Researcher: The target is a Corynebacterium helix-turn-helix transcriptional regulator: MSTAPRKAPDKVTIEIASLLREHAARRQMTQRHIAAYTDLSTSQTSRYLRGESSPNIHEYVTLCEAVGAHPDTLLAQALHNIRWREQYADGDEHAVPIEGQIRYNLDPRNFPPSGPST

The starting design is a 72-residue minibinder: SARERYARLSPREKRVFDELAEETKDFFGKQADRLEEETAGAGEEERRRRFEEFADVVFDFLANMMRRALAQ

Predicted complex (target, then binder):
């Protein structure tokens, strides 16, 4: 009972929740449908989708399946989005105008260089 | 094991993997905390088994993301 509340949600948890909501919206899924699929209460599902707590591994995988997302891909997208925001948060001189960032950033310049050269 | 799989990565792969691991450490750390709670009453061998399985799952996530990043 004297246990402190869980730590504030990390930025990955928050971004994953945002992406799960986006995928659910594209599939026109309600939180009730997601809760039923994942066998979670609607209250717990709501907390996960708002990024208020972090799901365990099984819950994360099942949430992704419910909304039609691959867990690896969604996590990779979350990291990509976070890196993007932190570049702007650093206020560096490489900030790109908003028009250039409207695209999904599937552009080839995000490719890392090919592997080590001989 | 996850340690052995990591050791086989090339230097470029390790750099990408380590960056991804750092970016996800709080997320997977919270999941490790949940696993610690779930296994609090388990025996030492069961806890070790569960944590080894968890480490393999986390490695799979990071390795898959690494491969996607390098393939782009």
């Amino acid at each position: 009972m004297s246990t402190a509340p869980r730590k504030a949600p990390d930025k990955v948890t928050i971004e994953i929740a945002s992406l799960l909501r986006e995928h659910a919206a594209r599939r026109q899924m309600t939180q009730r449908h997601i809760a039923a699929y994942t066998d979670l209460s609607t209250s717990q599902t709501s907390r996960y989708l708002r990024g208020e707590s972090s799901p365990n591994i099984h819950e994360y995988v099942t949430l992704c399946e419910a909304v039609g997302a691959h867990p690896d891909t969604l996590l990779a997208q979350a990291l990509h989005n976070i890196r993007w925001r932190e570049q702007y948060a650093d206020g560096d001189e490489h900030a790109v105008p908003i028009e250039g960032q409207i695209r999904y950033n599937l552009d080839p310049r995000n490719f890392p260089p090919s592997g080590p050269s001989t | 094991s996850a340690r052995e799989r990591y050791a086989r990565l090339s230097p470029r792969e390790k750099r990408v993997f380590d960056e991804l691991a750092e970016e996800t450490k709080d997320f997977f750390g919270k999941q490790a905390d949940r696993l610690e709670e779930e296994t609090a009453g388990a025996g030492e061998e069961e806890r070790r088994r569960r944590f080894e399985e968890f480490a393999d799952v986390v490695f799979d996530f990071l390795a898959n993301m690494m491969r996607r990043a390098l393939a782009q």

How does it sit?

Modeller: Its second and third helices meet the target. Binder F27, F28, F54, F61 and M65 cover a largely hydrophobic surface that includes target V12, I16, I57, Y60 and L75, with polar contacts around it. All structures and outcomes here are computed, not measured.

Researcher: Binder R34 hydrogen-bonds to the target's S54 backbone and forms a salt bridge with E59. Does R34→K damage the interface?

Modeller: No, predicted binding holds, and the parent, our best design so far, stays. In a shifted pose, lysine keeps the S54 bond and trades E59 for a hydrogen bond to target Y48, which may compensate.

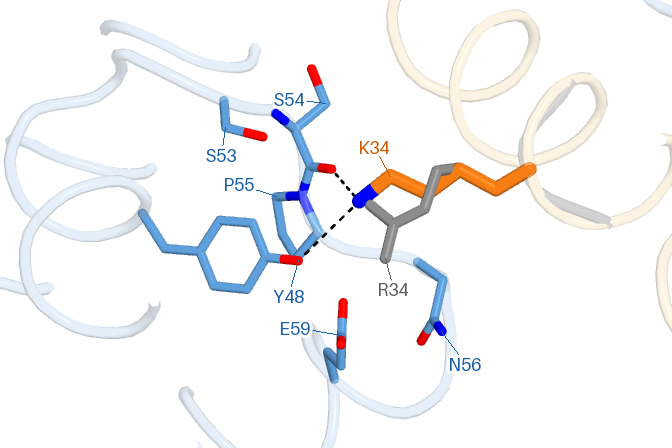
R34→K, with the old side chain gray, the new one orange, and target residues including Y48, S54 and E59 blue. Each close-up shows one of several predicted models, with close polar atoms joined by dashes; the text counts only contacts that most of the models share.

Researcher: Binder D26 rests against target D10. Tell me whether D26→H affects binding.

Modeller: It seems to: predicted binding weakens. No reliable pose emerges, so the cause is unclear.

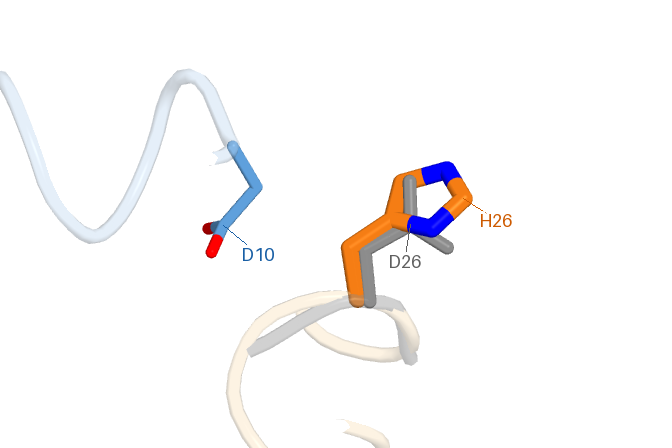
D26→H beside target D10.

Researcher: Binder E38 grazes target N56, while E37 and L70 make no lasting contact. Does combining E37→L, E38→D and L70→K improve on the parent?

Modeller: No, it is a predicted step backward. The variant's placement is uncertain, and no single substitution can be blamed.

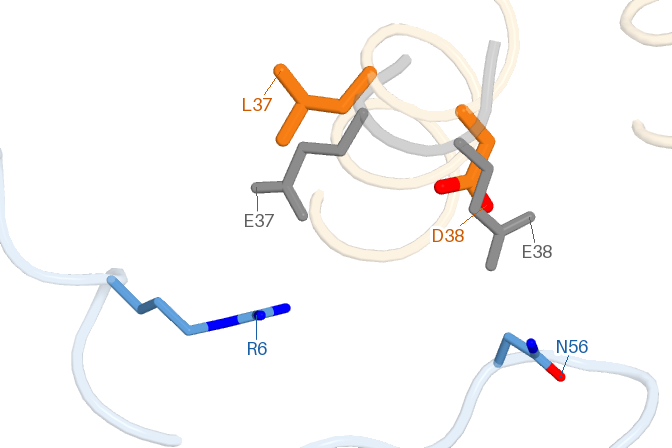
E37→L and E38→D with target R6 and N56.

Researcher: Binder F61 lies against target Y60, P71 and D72, while the binder's terminal Q72 has no steady partner. Do F61→R and Q72→S, together with R34→K, make it stick better?

Modeller: No, they make predicted binding worse and leave the pose unresolved. Since R34→K alone is neutral, I suspect the charge replacing F61's ring, though this step doesn't isolate it.

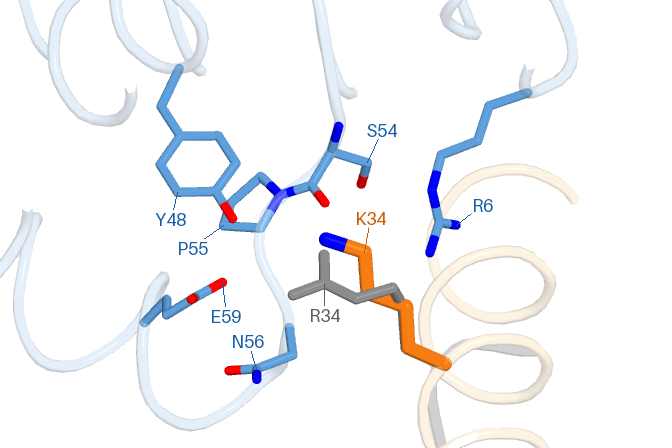
R34→K with target Y48, S54, N56 and E59.

Researcher: Binder F27 nestles among target V12, I16 and L75. Does F27→K harm the interface?

Modeller: Yes, binding is predicted to suffer greatly. There is no dependable pose, but burying a charge among those hydrophobic side chains is probably costly.

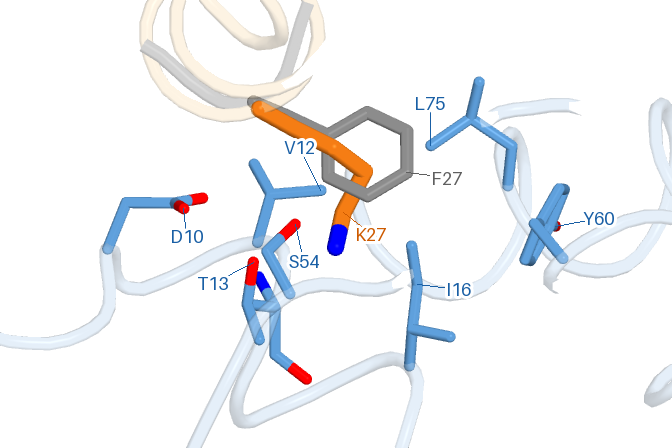
F27→K with target V12, I16 and L75.

Researcher: Binder K30 hydrogen-bonds to the target's A8 backbone and pairs with D10. Does K30→G affect binding?

Modeller: It seems to: predicted binding improves, and this becomes the parent. The pose moves and glycine has no steady contact, so the contacts don't explain the gain. Removing the long side chain may let the helix settle better.

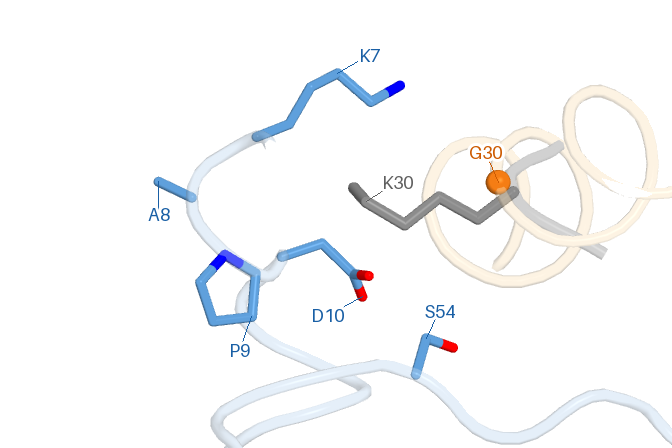
K30→G near target A8, P9 and D10.

Researcher: Binder Q72 has no regular contact with the target. Is Q72→D an improvement on this parent?

Modeller: No, the two are predicted to be roughly equal, so Q72 stays. The pose shifts, but aspartate finds no steady partner either, which may be why it matters little.

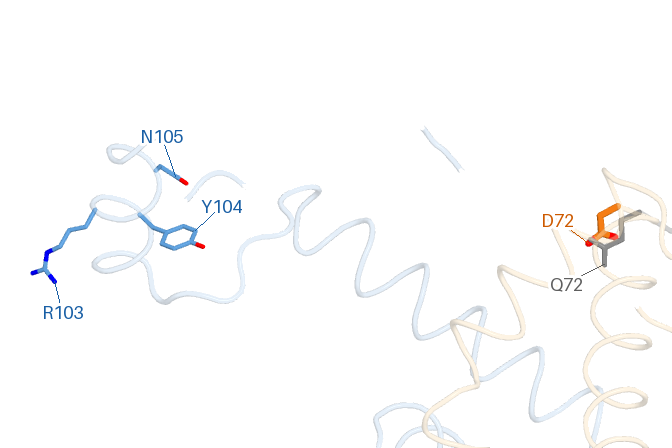
Q72→D with target R103, Y104 and N105.

Researcher: Binder E23 touches target L79 and forms a salt bridge with R83. Does E23→D make the binder stick better?

Modeller: No, it makes modelled binding worse. Both contacts survive in an altered pose, so they offer no clear explanation. Perhaps the shorter side chain keeps them at some cost to the overall fit.

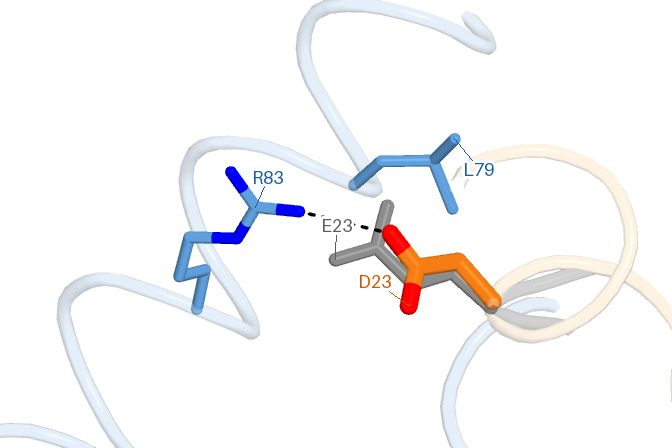
E23→D beside target L79 and R83.

Researcher: Binder M65 sits against target L75 and A76. Does M65→Y damage the interface?

Modeller: Yes, predicted binding suffers badly, and the binder cannot be placed reliably. A rigid, bulky ring may not fit where flexible methionine does.

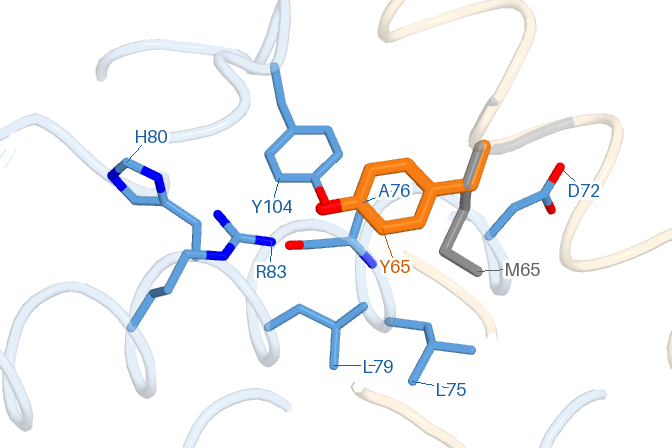
M65→Y with target L75, A76 and L79.

Researcher: Binder F27 now touches target V12, I16, Y60 and L75. Binder N64 hydrogen-bonds to target D72, and binder E19 has no steady contact. Tell me whether E19→D, F27→M and N64→Y together affect binding.

Modeller: They seem to: predicted binding weakens sharply, with no trustworthy pose. Losing the ring at 27 or the hydrogen bond at 64 could be responsible, but their effects can't be separated.

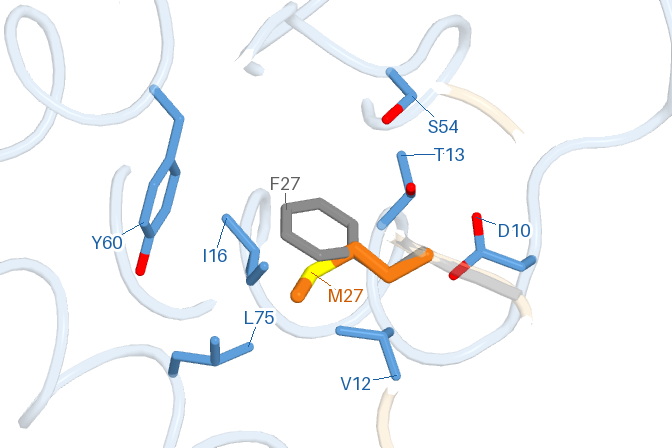
F27→M with target V12, I16, Y60 and L75.

Researcher: Back to binder E23, beside target L79 and R83. Is E23→R an improvement on the parent?

Modeller: No, the prediction is a step backward. Arginine touches both and hydrogen-bonds to the L79 backbone, but brings its positive charge close to R83. The shifted pose also pairs binder E19 with R83 and brings binder F61 onto target I57. Repulsion plausibly outweighs those additions.

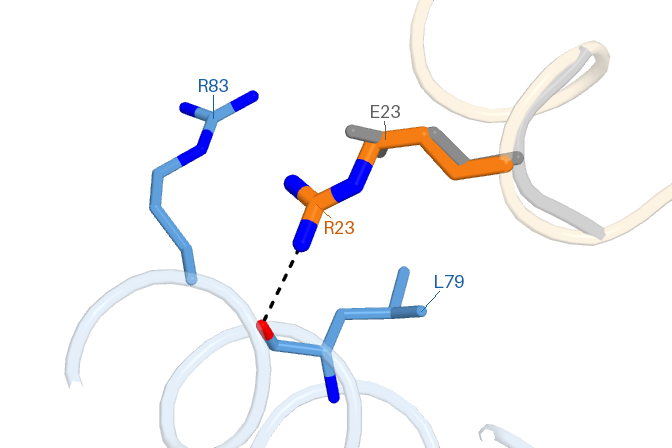
E23→R beside target L79 and R83.

Researcher: Binder Q31 hydrogen-bonds to the target's P55 backbone and lies against N56 and I57. Does Q31→L make the binder stick better?

Modeller: Yes, it greatly improves predicted binding and gives us a new parent. Leucine rests on target I57, which suggests that this spot favors nonpolar packing over the hydrogen bond. As the pose adjusts, binder F27 trades target I16 for T13, binder R34 reaches P55, binder E38 hydrogen-bonds to N56, and binder F28 leaves I57.

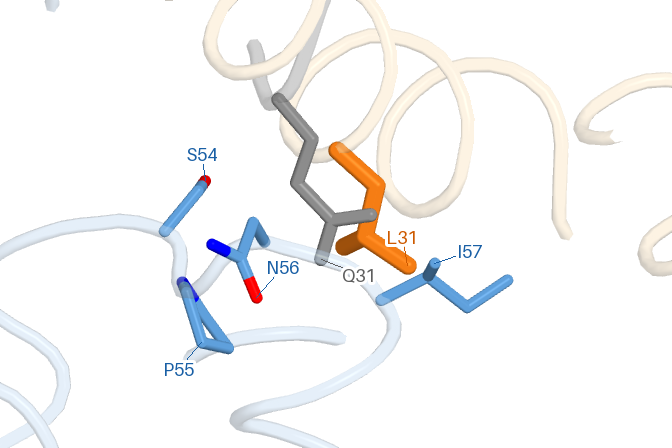
Q31→L with target P55, N56 and I57.

Researcher: Binder E38 has that bond to N56, F61 covers target I57, Y60, P71 and D72, and M65 meets target L75 and A76. Do E38→A, F61→R and M65→G together harm the interface?

Modeller: Yes, binding is expected to suffer severely, and no pose is convincing. Removing two hydrophobic side chains and a hydrogen bond probably costs too much, though each substitution's share is unknown.

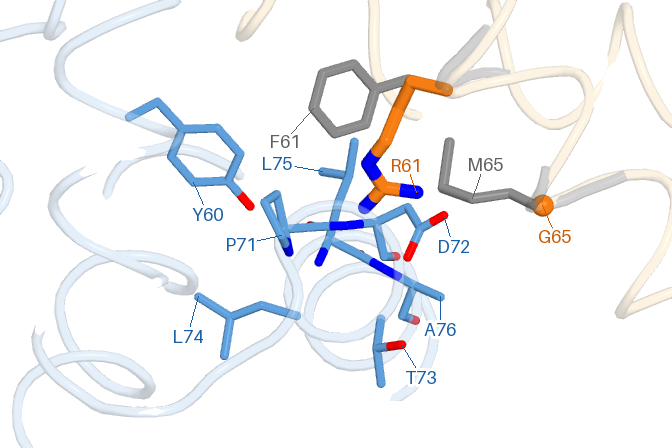
F61→R and M65→G with target Y60, P71, D72, L75 and A76.

Researcher: Binder R34 now contacts target Y48, S54, P55, N56 and E59. Binder F61 sits as just described, and A69 has no steady partner. Do R34→K, F61→I and A69→E together affect binding?

Modeller: They seem to: predicted binding improves, and all three enter the parent. In the shifted pose, K34 keeps those partners except S54, I61 touches just P71 and D72, and E69 forms a salt bridge with target R83. Binder F27 regains target I16, and binder L31 adds P55 and N56. The new bridge is a plausible contributor, but no variant isolates it.

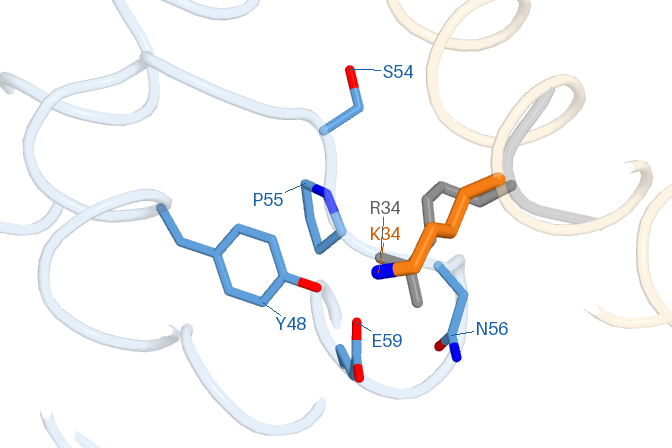
R34→K with target Y48, P55, N56 and E59.

Researcher: With binder I61 against target P71 and D72, is I61→V an improvement on this parent?

Modeller: No, it is predicted to be a step backward. The pose moves, and valine keeps D72 but loses P71, probably because it is too short to span both.

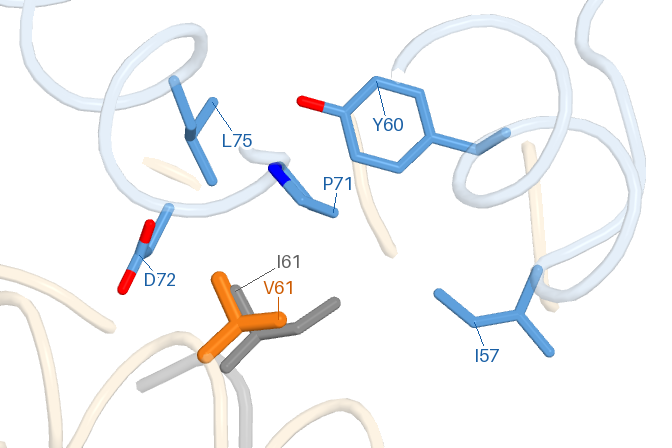
I61→V with target Y60, P71 and D72.

Researcher: Binder L31 lies along target P55, N56 and I57. Does L31→E make the binder stick better?

Modeller: No, it makes predicted binding far worse. Glutamate touches N56 and hydrogen-bonds to the I57 backbone, but the pose changes and binder K34 loses target Y48, N56 and E59. A charge here probably spoils the nonpolar packing and unsettles its neighbor.

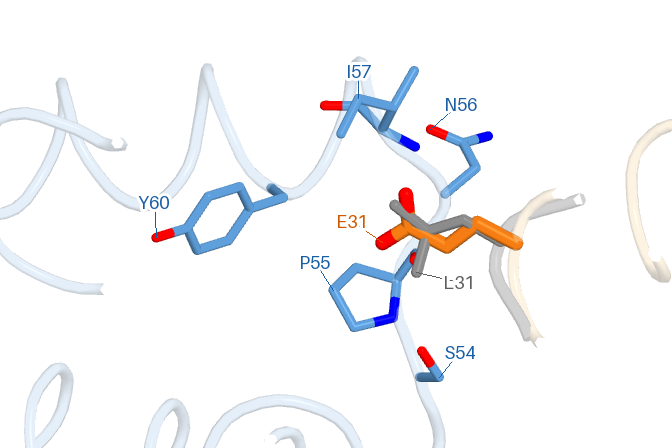
L31→E with target P55, N56 and I57.

Researcher: Which design is best overall?

Modeller: The one carrying K30→G, Q31→L, R34→K, F61→I and A69→E. It is predicted to bind far better than the start, with a confidently modelled interface.

Its sequence is: SARERYARLSPREKRVFDELAEETKDFFGGLADKLEEETAGAGEEERRRRFEEFADVVFDILANMMRRELAQ

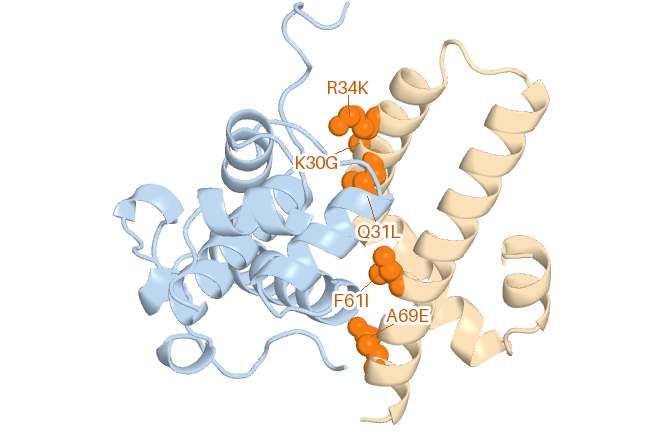
The final complex, with the target pale blue, the binder pale orange, and side chains that differ from the start as orange spheres.

Researcher: What does this target want from a binder?

Modeller: The predictions favor a hydrophobic center with well-matched side chains. That means phenylalanine at binder position 27 against target V12, I16, Y60 and L75, leucine at 31 against I57, and methionine at 65 against L75 and A76. Position 61 suits a nonpolar residue long enough to reach target P71. Binder T24, F28, F54 and V57 add packing, though none is varied here.

Around that center, they favor glutamate at 23 facing target R83, aspartate over histidine at 26, glycine over lysine at 30, and lysine or arginine at 34 near target Y48 and E59. Glutamate at 69 and asparagine at 64 have support only from combined substitutions. The predictions argue against lysine at 27, glutamate at 31, tyrosine at 65, valine and probably arginine at 61, and either shortening the acid at 23 or reversing its charge.